The target was a gammaproteobacterial protein annotated as an antibiotic biosynthesis monooxygenase, possibly one domain of a longer chain. Its binding site ran from the end of a helix, through a short loop, to a strand bearing both hydrophobic and acidic side chains. The binder was a nanobody, numbered here sequentially rather than by an antibody scheme.

Target sequence: MIAVIFEARAMPDQQGRYLALAAELKAQLSQIAGFIEIERFQSLSTEGKVLSLSWWESEEAVRAWKCHPQHLAAQREGRATIFSHYRIRVAQLLREYSSDSRKCSHV

Starting nanobody: QVQLVEYGGGSVQAGGYLRLSCVASGSTSNIVITGWYRQAPGKERELVASITSGGSTYYADSVKGRFTISRDNAKNTVYLQMNSLKPEDTAVYYCAAFTDTGIFRMYWGQGTQVTVSS

Modelled complex:
């Protein structure tokens, strides 16, 4: 299972455009077999900074999303006009623990 | 959490029809998109059709005019009517549902086999 961690700070007047683009892309995510979930967070310490955390079955699924035409178009707009700063990290899940489990599995 | 069960798969002759059903259970009130996907032997899984909670539909070019997606909200069921079936439509068909609670998340069914013989 793969995590994609997108950290970004929007230009002062572009937060609404970021959210609109993110909403438009939800239908396009349904085209990618291997998408699991996405959630967005706001930084408590840095105004205007957001984190998008998405989960994927494989790197192939992440690559298919990266190469999706409408996602590419949104990324170009984001780099050109929406974000002052951004960073993307791709990570492999090693272990998962949850408070929703009645069993705690520790190795 | 959402569970999905597919019904209505089987074998038919080319030119025939089938109707697939996807019954959702669990936390179904947050479903915003339901879709049908298929995976043919040796091919990647592809989106065939989807329907939003607002009723907007999408169809892959390969099935336009032959397949129809519809919803019965009272039964938590999404249907795929497959008409004018071709051997190329042979695949395992999967239902998927997307929920949005602030987290946009996908759930899969186990799949149902559709076989179209010439």
């Amino acid at each position: 299972m793969i995590a994609v961690i997108f950290e970004a700070r929007a230009m002062p007047d572009q937060q609404g455009r970021y959210l609109a683009l993110a909403a438009e892309l939800k239908a396009q995510l349904s085209q990618i077999a291997g998408f699991i979930e996405i959630e967005r967070f706001q930084s408590l310490s840095t105004e205007g900074k957001v984190l998008s955390l998405s989960w994927w079955e494989s790197e192939e699924a992440v690559r298919a999303w990266k190469c999706h035409p409408q996602h590419l178009a949104a990324q170009r707009e984001g780099r050109a006009t929406i974000f002052s700063h951004y960073r993307i990290r791709v990570a492999q899940l090693l272990r998962e623990y949850s408070s929703d489990s009645r069993k705690c599995s520790h190795v | 959490q959402v569970q999905l069960v597919e019904y209505g798969g089987g074998s038919v002759q080319a030119g025939g029809y089938l109707r697939l059903s996807c019954v959702a259970s669990g936390s179904t009130s947050n479903i915003v998109i339901t879709g049908w996907y298929r995976q043919a032997p040796g091919k990647e899984r592809e989106l065939v059709a989807s329907i939003t909670s607002g009723g907007s539909t999408y169809y892959a070019d390969s099935v336009k005019g032959r397949f129809t997606i519809s919803r019965d909200n009272a039964k938590n069921t999404v249907y795929l009517q497959m008409n004018s079936l071709k051997p190329e439509d042979t695949a395992v068909y999967y239902c998927a549902a997307f929920t949005d609670t602030g987290i946009f998340r996908m759930y899969w069914g186990q799949g149902t086999q559709v076989t179209v013989s010439s």

All structures, and every gain, loss or unchanged result described here, were computed rather than measured.

In the starting model, the nanobody's CDR3 lay along the target strand, with F104 and M106 forming backbone hydrogen bonds to target I38 and I36. Binder D100 and R105 made salt bridges with target K26 and E37, respectively. Framework residues Y37, R45 and L47 met target S30, A33 and Q31.

## Mutant 1: Y58K + F104Y

Y58K + F104Y gave a predicted gain over the starting nanobody. In CDR2, Y58 had made no steady contact, whereas lysine reached target Q31 and hydrogen-bonded to it. In CDR3, Y104 kept the phenylalanine's backbone bond and its packing against target K26, F35 and I38, but no longer touched L29. The substitutions could not be credited separately, and both were carried forward.

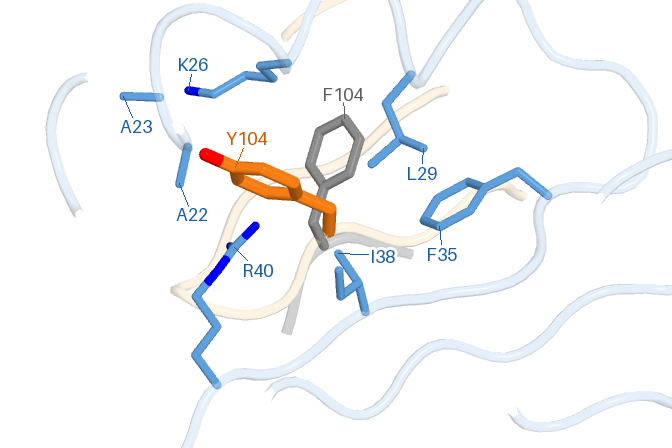
F104Y near target K26, L29, F35 and I38, with the old side chain gray, the new one orange and target residues blue. These views use one predicted model apiece and draw its polar contacts as dashes; only those that persist from model to model count as bonds in the text.

## Mutant 2: I33Q

I33Q brought a predicted loss against the best design so far. This CDR1 isoleucine had rested on target A27, while glutamine hydrogen-bonded to target S30 instead. Binder K58 also left Q31, and Y104 came away from F35. The new polar bond apparently did not repay the contacts given up.

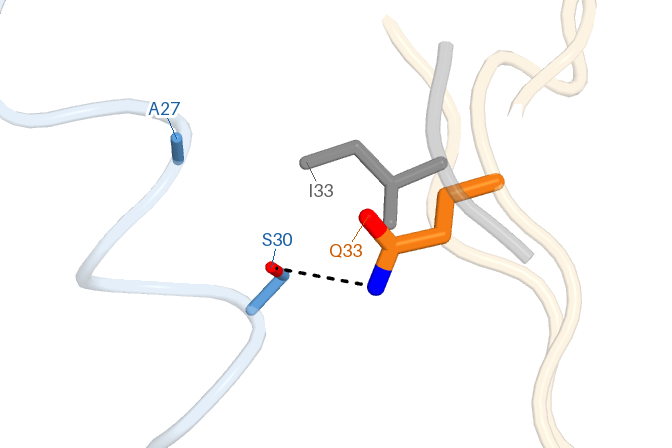
I33Q beside target A27 and S30.

## Mutant 3: D100E + I103S

For D100E + I103S, the predicted loss was large. No reliable binding arrangement emerged to replace the one in which D100 paired with target K26 and I103 lay against target E39. Glutamate kept the charge but lengthened the side chain, and serine removed hydrophobic bulk; either could have been responsible.

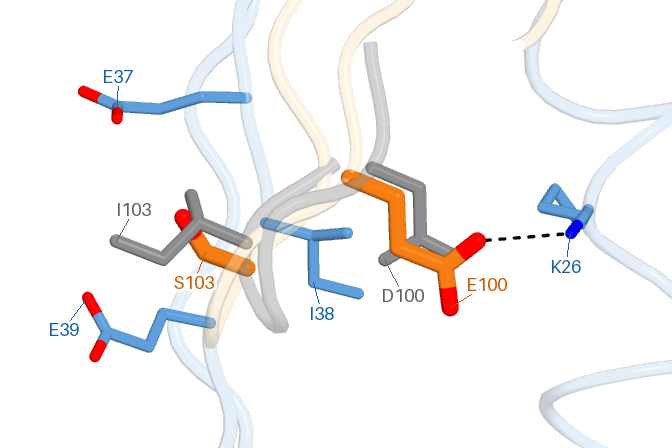
D100E + I103S with target K26, E37, I38 and E39.

## Mutant 4: I103F

A predicted loss followed I103F. Phenylalanine packed against target E39, as isoleucine had, while binder K58 lost its contacts with Q31. The ring found no additional partner, but the local contacts did not explain the decline.

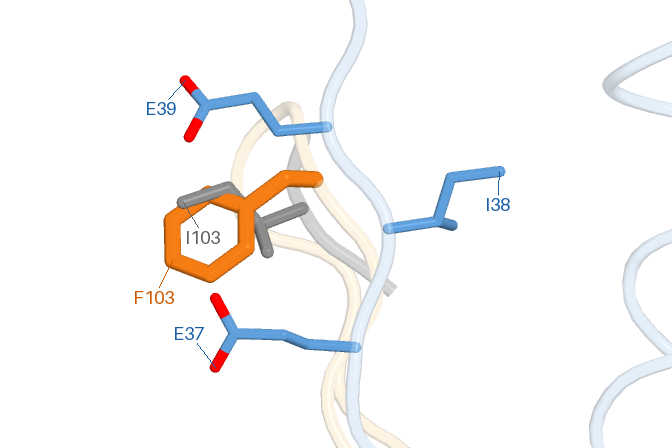
I103F next to target E37, I38 and E39.

## Mutant 5: I33H + Y104Q

I33H + Y104Q produced a large predicted loss. Histidine, like glutamine before it, exchanged packing on target A27 for a hydrogen bond to S30. Q104 kept the backbone bond to target I38 and added a hydrogen bond to R40, but lost contact with F35, and binder K58 again left Q31. Both substitutions traded nonpolar contact for polar bonding, though their separate costs were unknown.

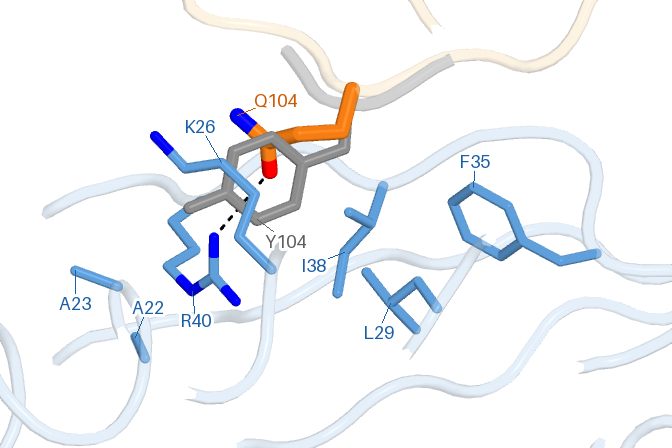
Y104Q among target K26, F35, I38 and R40.

## Mutant 6: I103L + Y104R

With I103L + Y104R came a large predicted loss. The complex could not be modelled with confidence, leaving no new contacts to inspect. Leucine altered the shape of the residue lying on target E39, while arginine replaced the ring that had packed against K26, F35 and I38. The second change was chemically more drastic, but this pair could not apportion the effect.

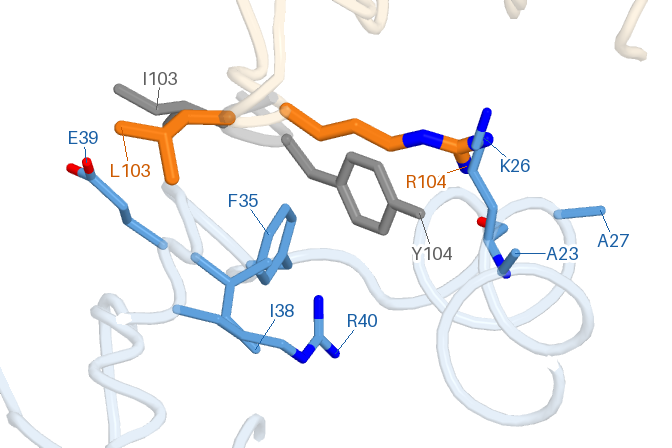
I103L + Y104R laid onto the earlier design's pose, near target K26, F35, I38 and E39.

## Mutant 7: I103D

I103D led to a large predicted loss. Isoleucine had offered a neutral surface to target E39, whereas the aspartate mutant had no dependable placement. A carboxylate so close to target E37 and E39 was probably repelled.

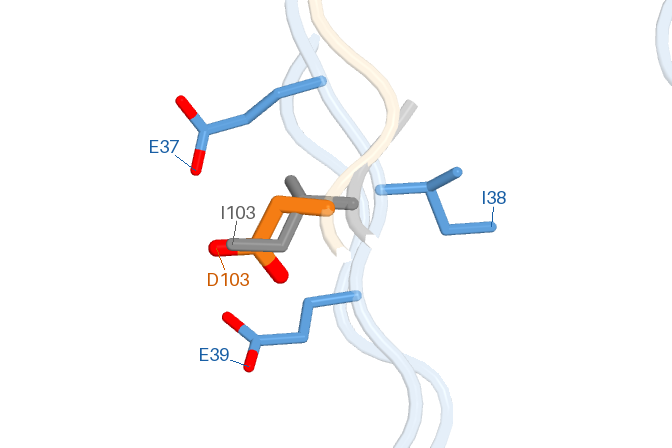
I103D superimposed on the earlier pose, beside target E37, I38 and E39.

## Mutant 8: Y104R

On its own, Y104R caused a large predicted loss. The nanobody's position became uncertain, showing that this substitution could disrupt the model without I103L. Arginine presumably fitted poorly where tyrosine had covered hydrophobic target F35 and I38, and it would have brought positive charge close to K26.

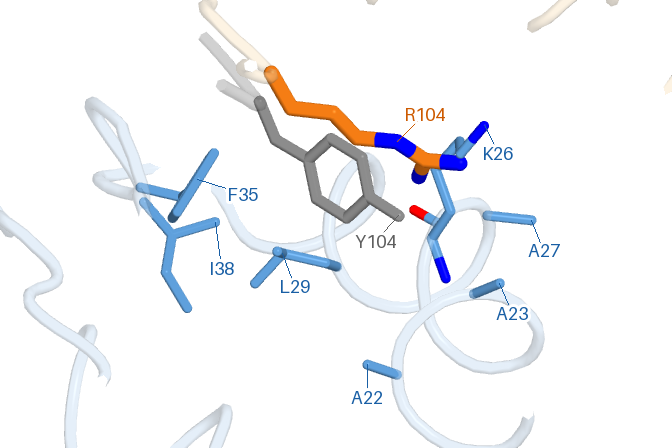
Y104R placed on the earlier pose, among target K26, L29, F35 and I38.

## Mutant 9: I103E

The result of I103E was a large predicted loss. As with aspartate, no convincing complex remained once the isoleucine on target E39 was replaced. The longer acid offered no rescue, consistent with repulsion from the acidic strand.

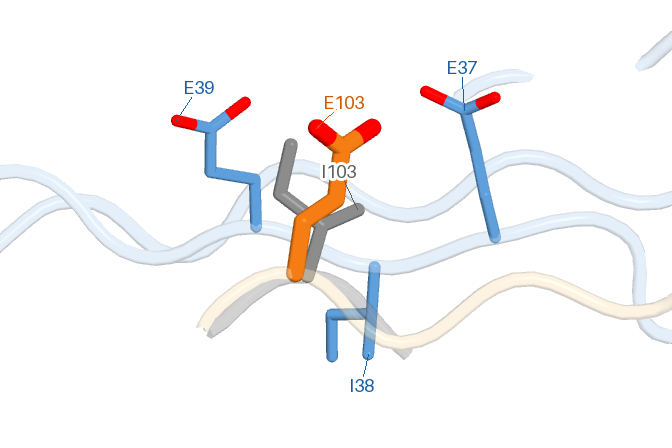
I103E overlaid on the earlier pose, with target E37, I38 and E39.

## Mutant 10: D100S

D100S incurred a large predicted loss. Serine was small and polar but lacked the charge that had paired aspartate with target K26, and the binding mode became uncertain. This suggested that the salt bridge helped hold CDR3 in place.

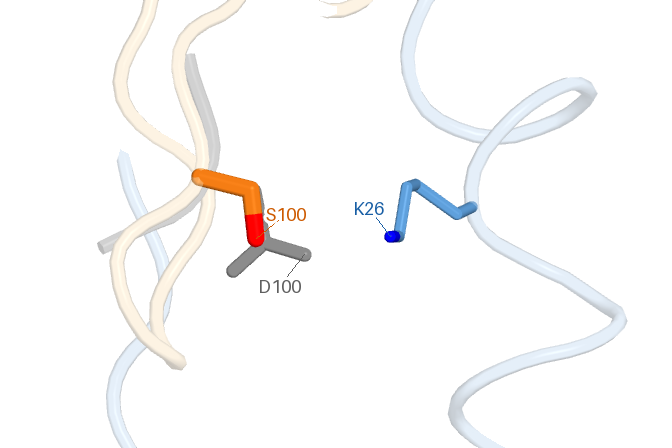
D100S set onto the earlier pose, opposite target K26.

## Mutant 11: I103Y

I103Y registered a predicted loss. Tyrosine still packed on target E39, and binder Y104 even picked up contact with L29, so the contacts gave no clear reason. Both aromatic replacements had now preserved the complex without matching isoleucine, perhaps because its compact, branched shape better suited a strand-like segment.

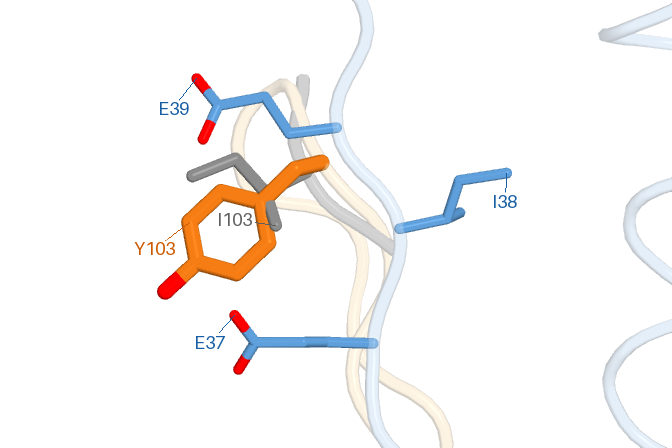
I103Y alongside target E37, I38 and E39.

## Mutant 12: M106R

M106R yielded a large predicted gain. Methionine had packed on target S30 and made a backbone bond to I36. Arginine kept that bond, packed on I36, hydrogen-bonded to the backbone of target A33 and F35, and formed a salt bridge with E57. Its guanidinium group, positively charged and rich in hydrogen-bond donors, seemed well matched to loop carbonyls with an acid nearby.

Elsewhere, binder I103 regained a contact with target E37, and Y104 touched L29 and hydrogen-bonded to the backbone of K26. The K58 contacts with Q31 and binder F98's packing on K26 were lost. M106R joined Y58K + F104Y in the best design so far.

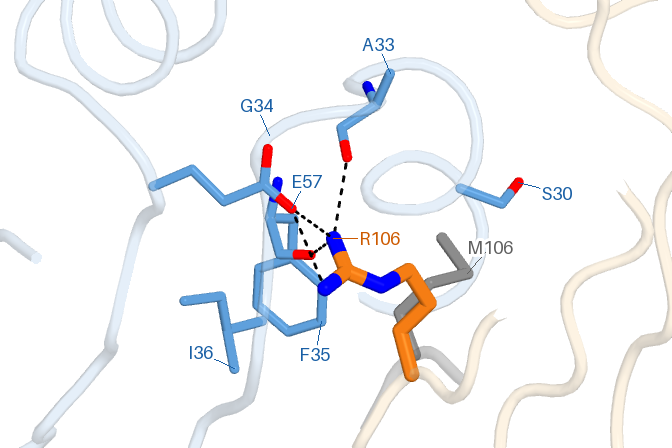
M106R with target S30, A33, F35, I36 and E57.

## Mutant 13: D100Q + R105Y

D100Q + R105Y showed a large predicted loss. The pair removed the charges behind two salt bridges, from D100 to target K26 and from R105 to target E37, and no trustworthy complex was obtained. Because both changed together, the importance of R105 remained unresolved.

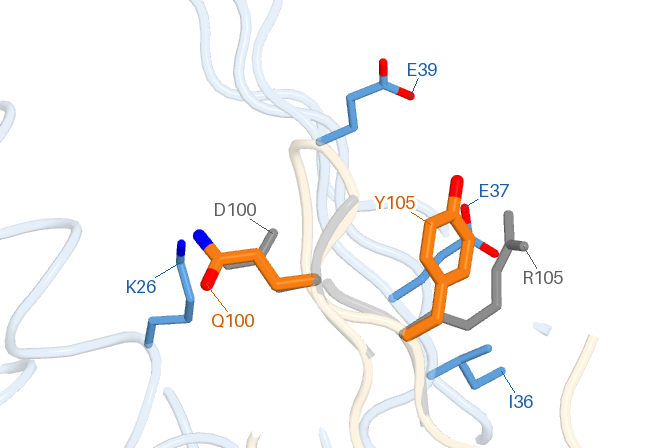
D100Q + R105Y laid onto the earlier pose, near target K26, I36, E37 and E39.

## Mutant 14: Y104K

A large predicted loss accompanied Y104K. Tyrosine had nestled among target K26, L29, F35 and I38, but the lysine mutant could not be placed reliably. As with arginine, a flexible cation appeared to be a poor substitute for a ring in this largely nonpolar patch.

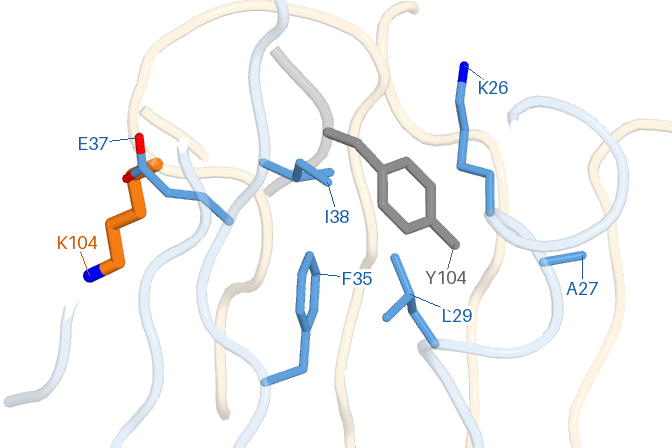
Y104K superimposed on the earlier pose, among target K26, L29, F35 and I38.

## Mutant 15: Y104F

The reversion Y104F left predicted binding essentially unchanged. Phenylalanine kept the same packing partners and the backbone bond to target I38. The hydrogen bond to the K26 backbone disappeared, as did one between binder W108 and target E57. The ring therefore seemed to matter more than its hydroxyl. Tyrosine was retained.

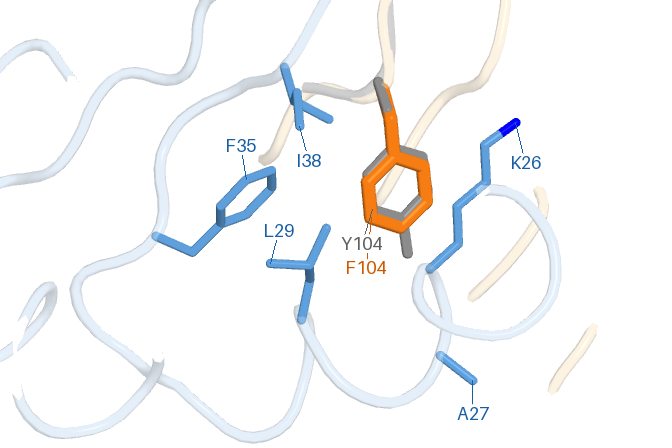
Y104F against target K26, L29, F35 and I38.

## Mutant 16: G102D

G102D resulted in a large predicted loss. This CDR3 glycine had only grazed target I38 and E39, yet with aspartate the model had no well-defined binding mode. The loop may have needed glycine's conformational freedom, or the new charge may have been repelled by the acidic strand.

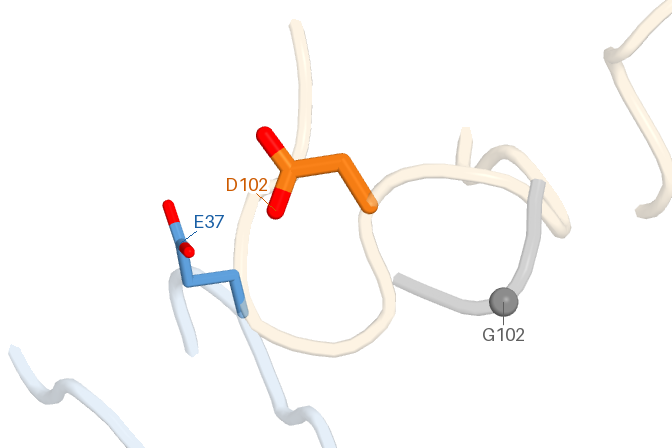
G102D overlaid on the earlier pose, near target E37.

## Mutant 17: D100W

For D100W, the outcome was a large predicted loss. Bulky, neutral tryptophan could not reproduce the salt bridge to target K26, and the complex was again uncertain. That both small and large replacements fared badly pointed to the missing charge as a likely cause.

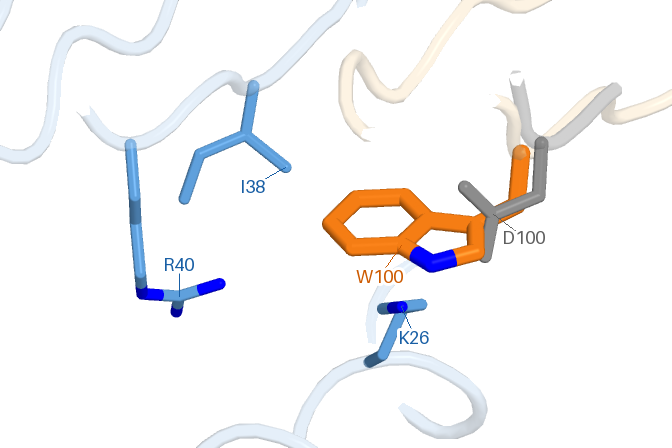
D100W placed on the earlier pose, with target K26, I38 and R40.

## The design and its target

The best design overall was mutant 12, carrying Y58K + F104Y + M106R. It had a confidently modelled interface and a large predicted gain over the start.

Final nanobody: QVQLVEYGGGSVQAGGYLRLSCVASGSTSNIVITGWYRQAPGKERELVASITSGGSTKYADSVKGRFTISRDNAKNTVYLQMNSLKPEDTAVYYCAAFTDTGIYRRYWGQGTQVTVSS

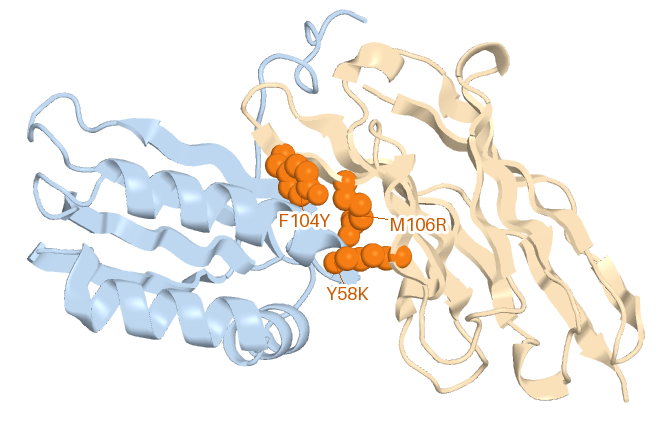
The whole final complex, with the target pale blue, the binder pale orange and side chains that differ from the start as orange spheres.

The predictions favored a CDR3 paired through its backbone with target I36 and I38, and matched in chemistry to each neighboring patch. Binder position 104 called for tyrosine or phenylalanine against target K26, L29, F35 and I38. Position 106 did better with arginine, which engaged the target loop backbone and E57. Aspartate was preferred at 100, opposite K26, and isoleucine at both 103, over E37 and E39, and 33, on A27. Binder R105 bridged to target E37 and K58 ended up bonded to Q28, though neither was tested alone.

The predictions disfavored acids at binder positions 102 and 103, cations at 104 and removal of the charge at 100. Aromatic rings at 103 and glutamine at 33 carried smaller penalties. An added hydrogen bond was not enough in itself: the clearest predicted gain came from a side chain that satisfied several target groups while preserving the backbone pairing.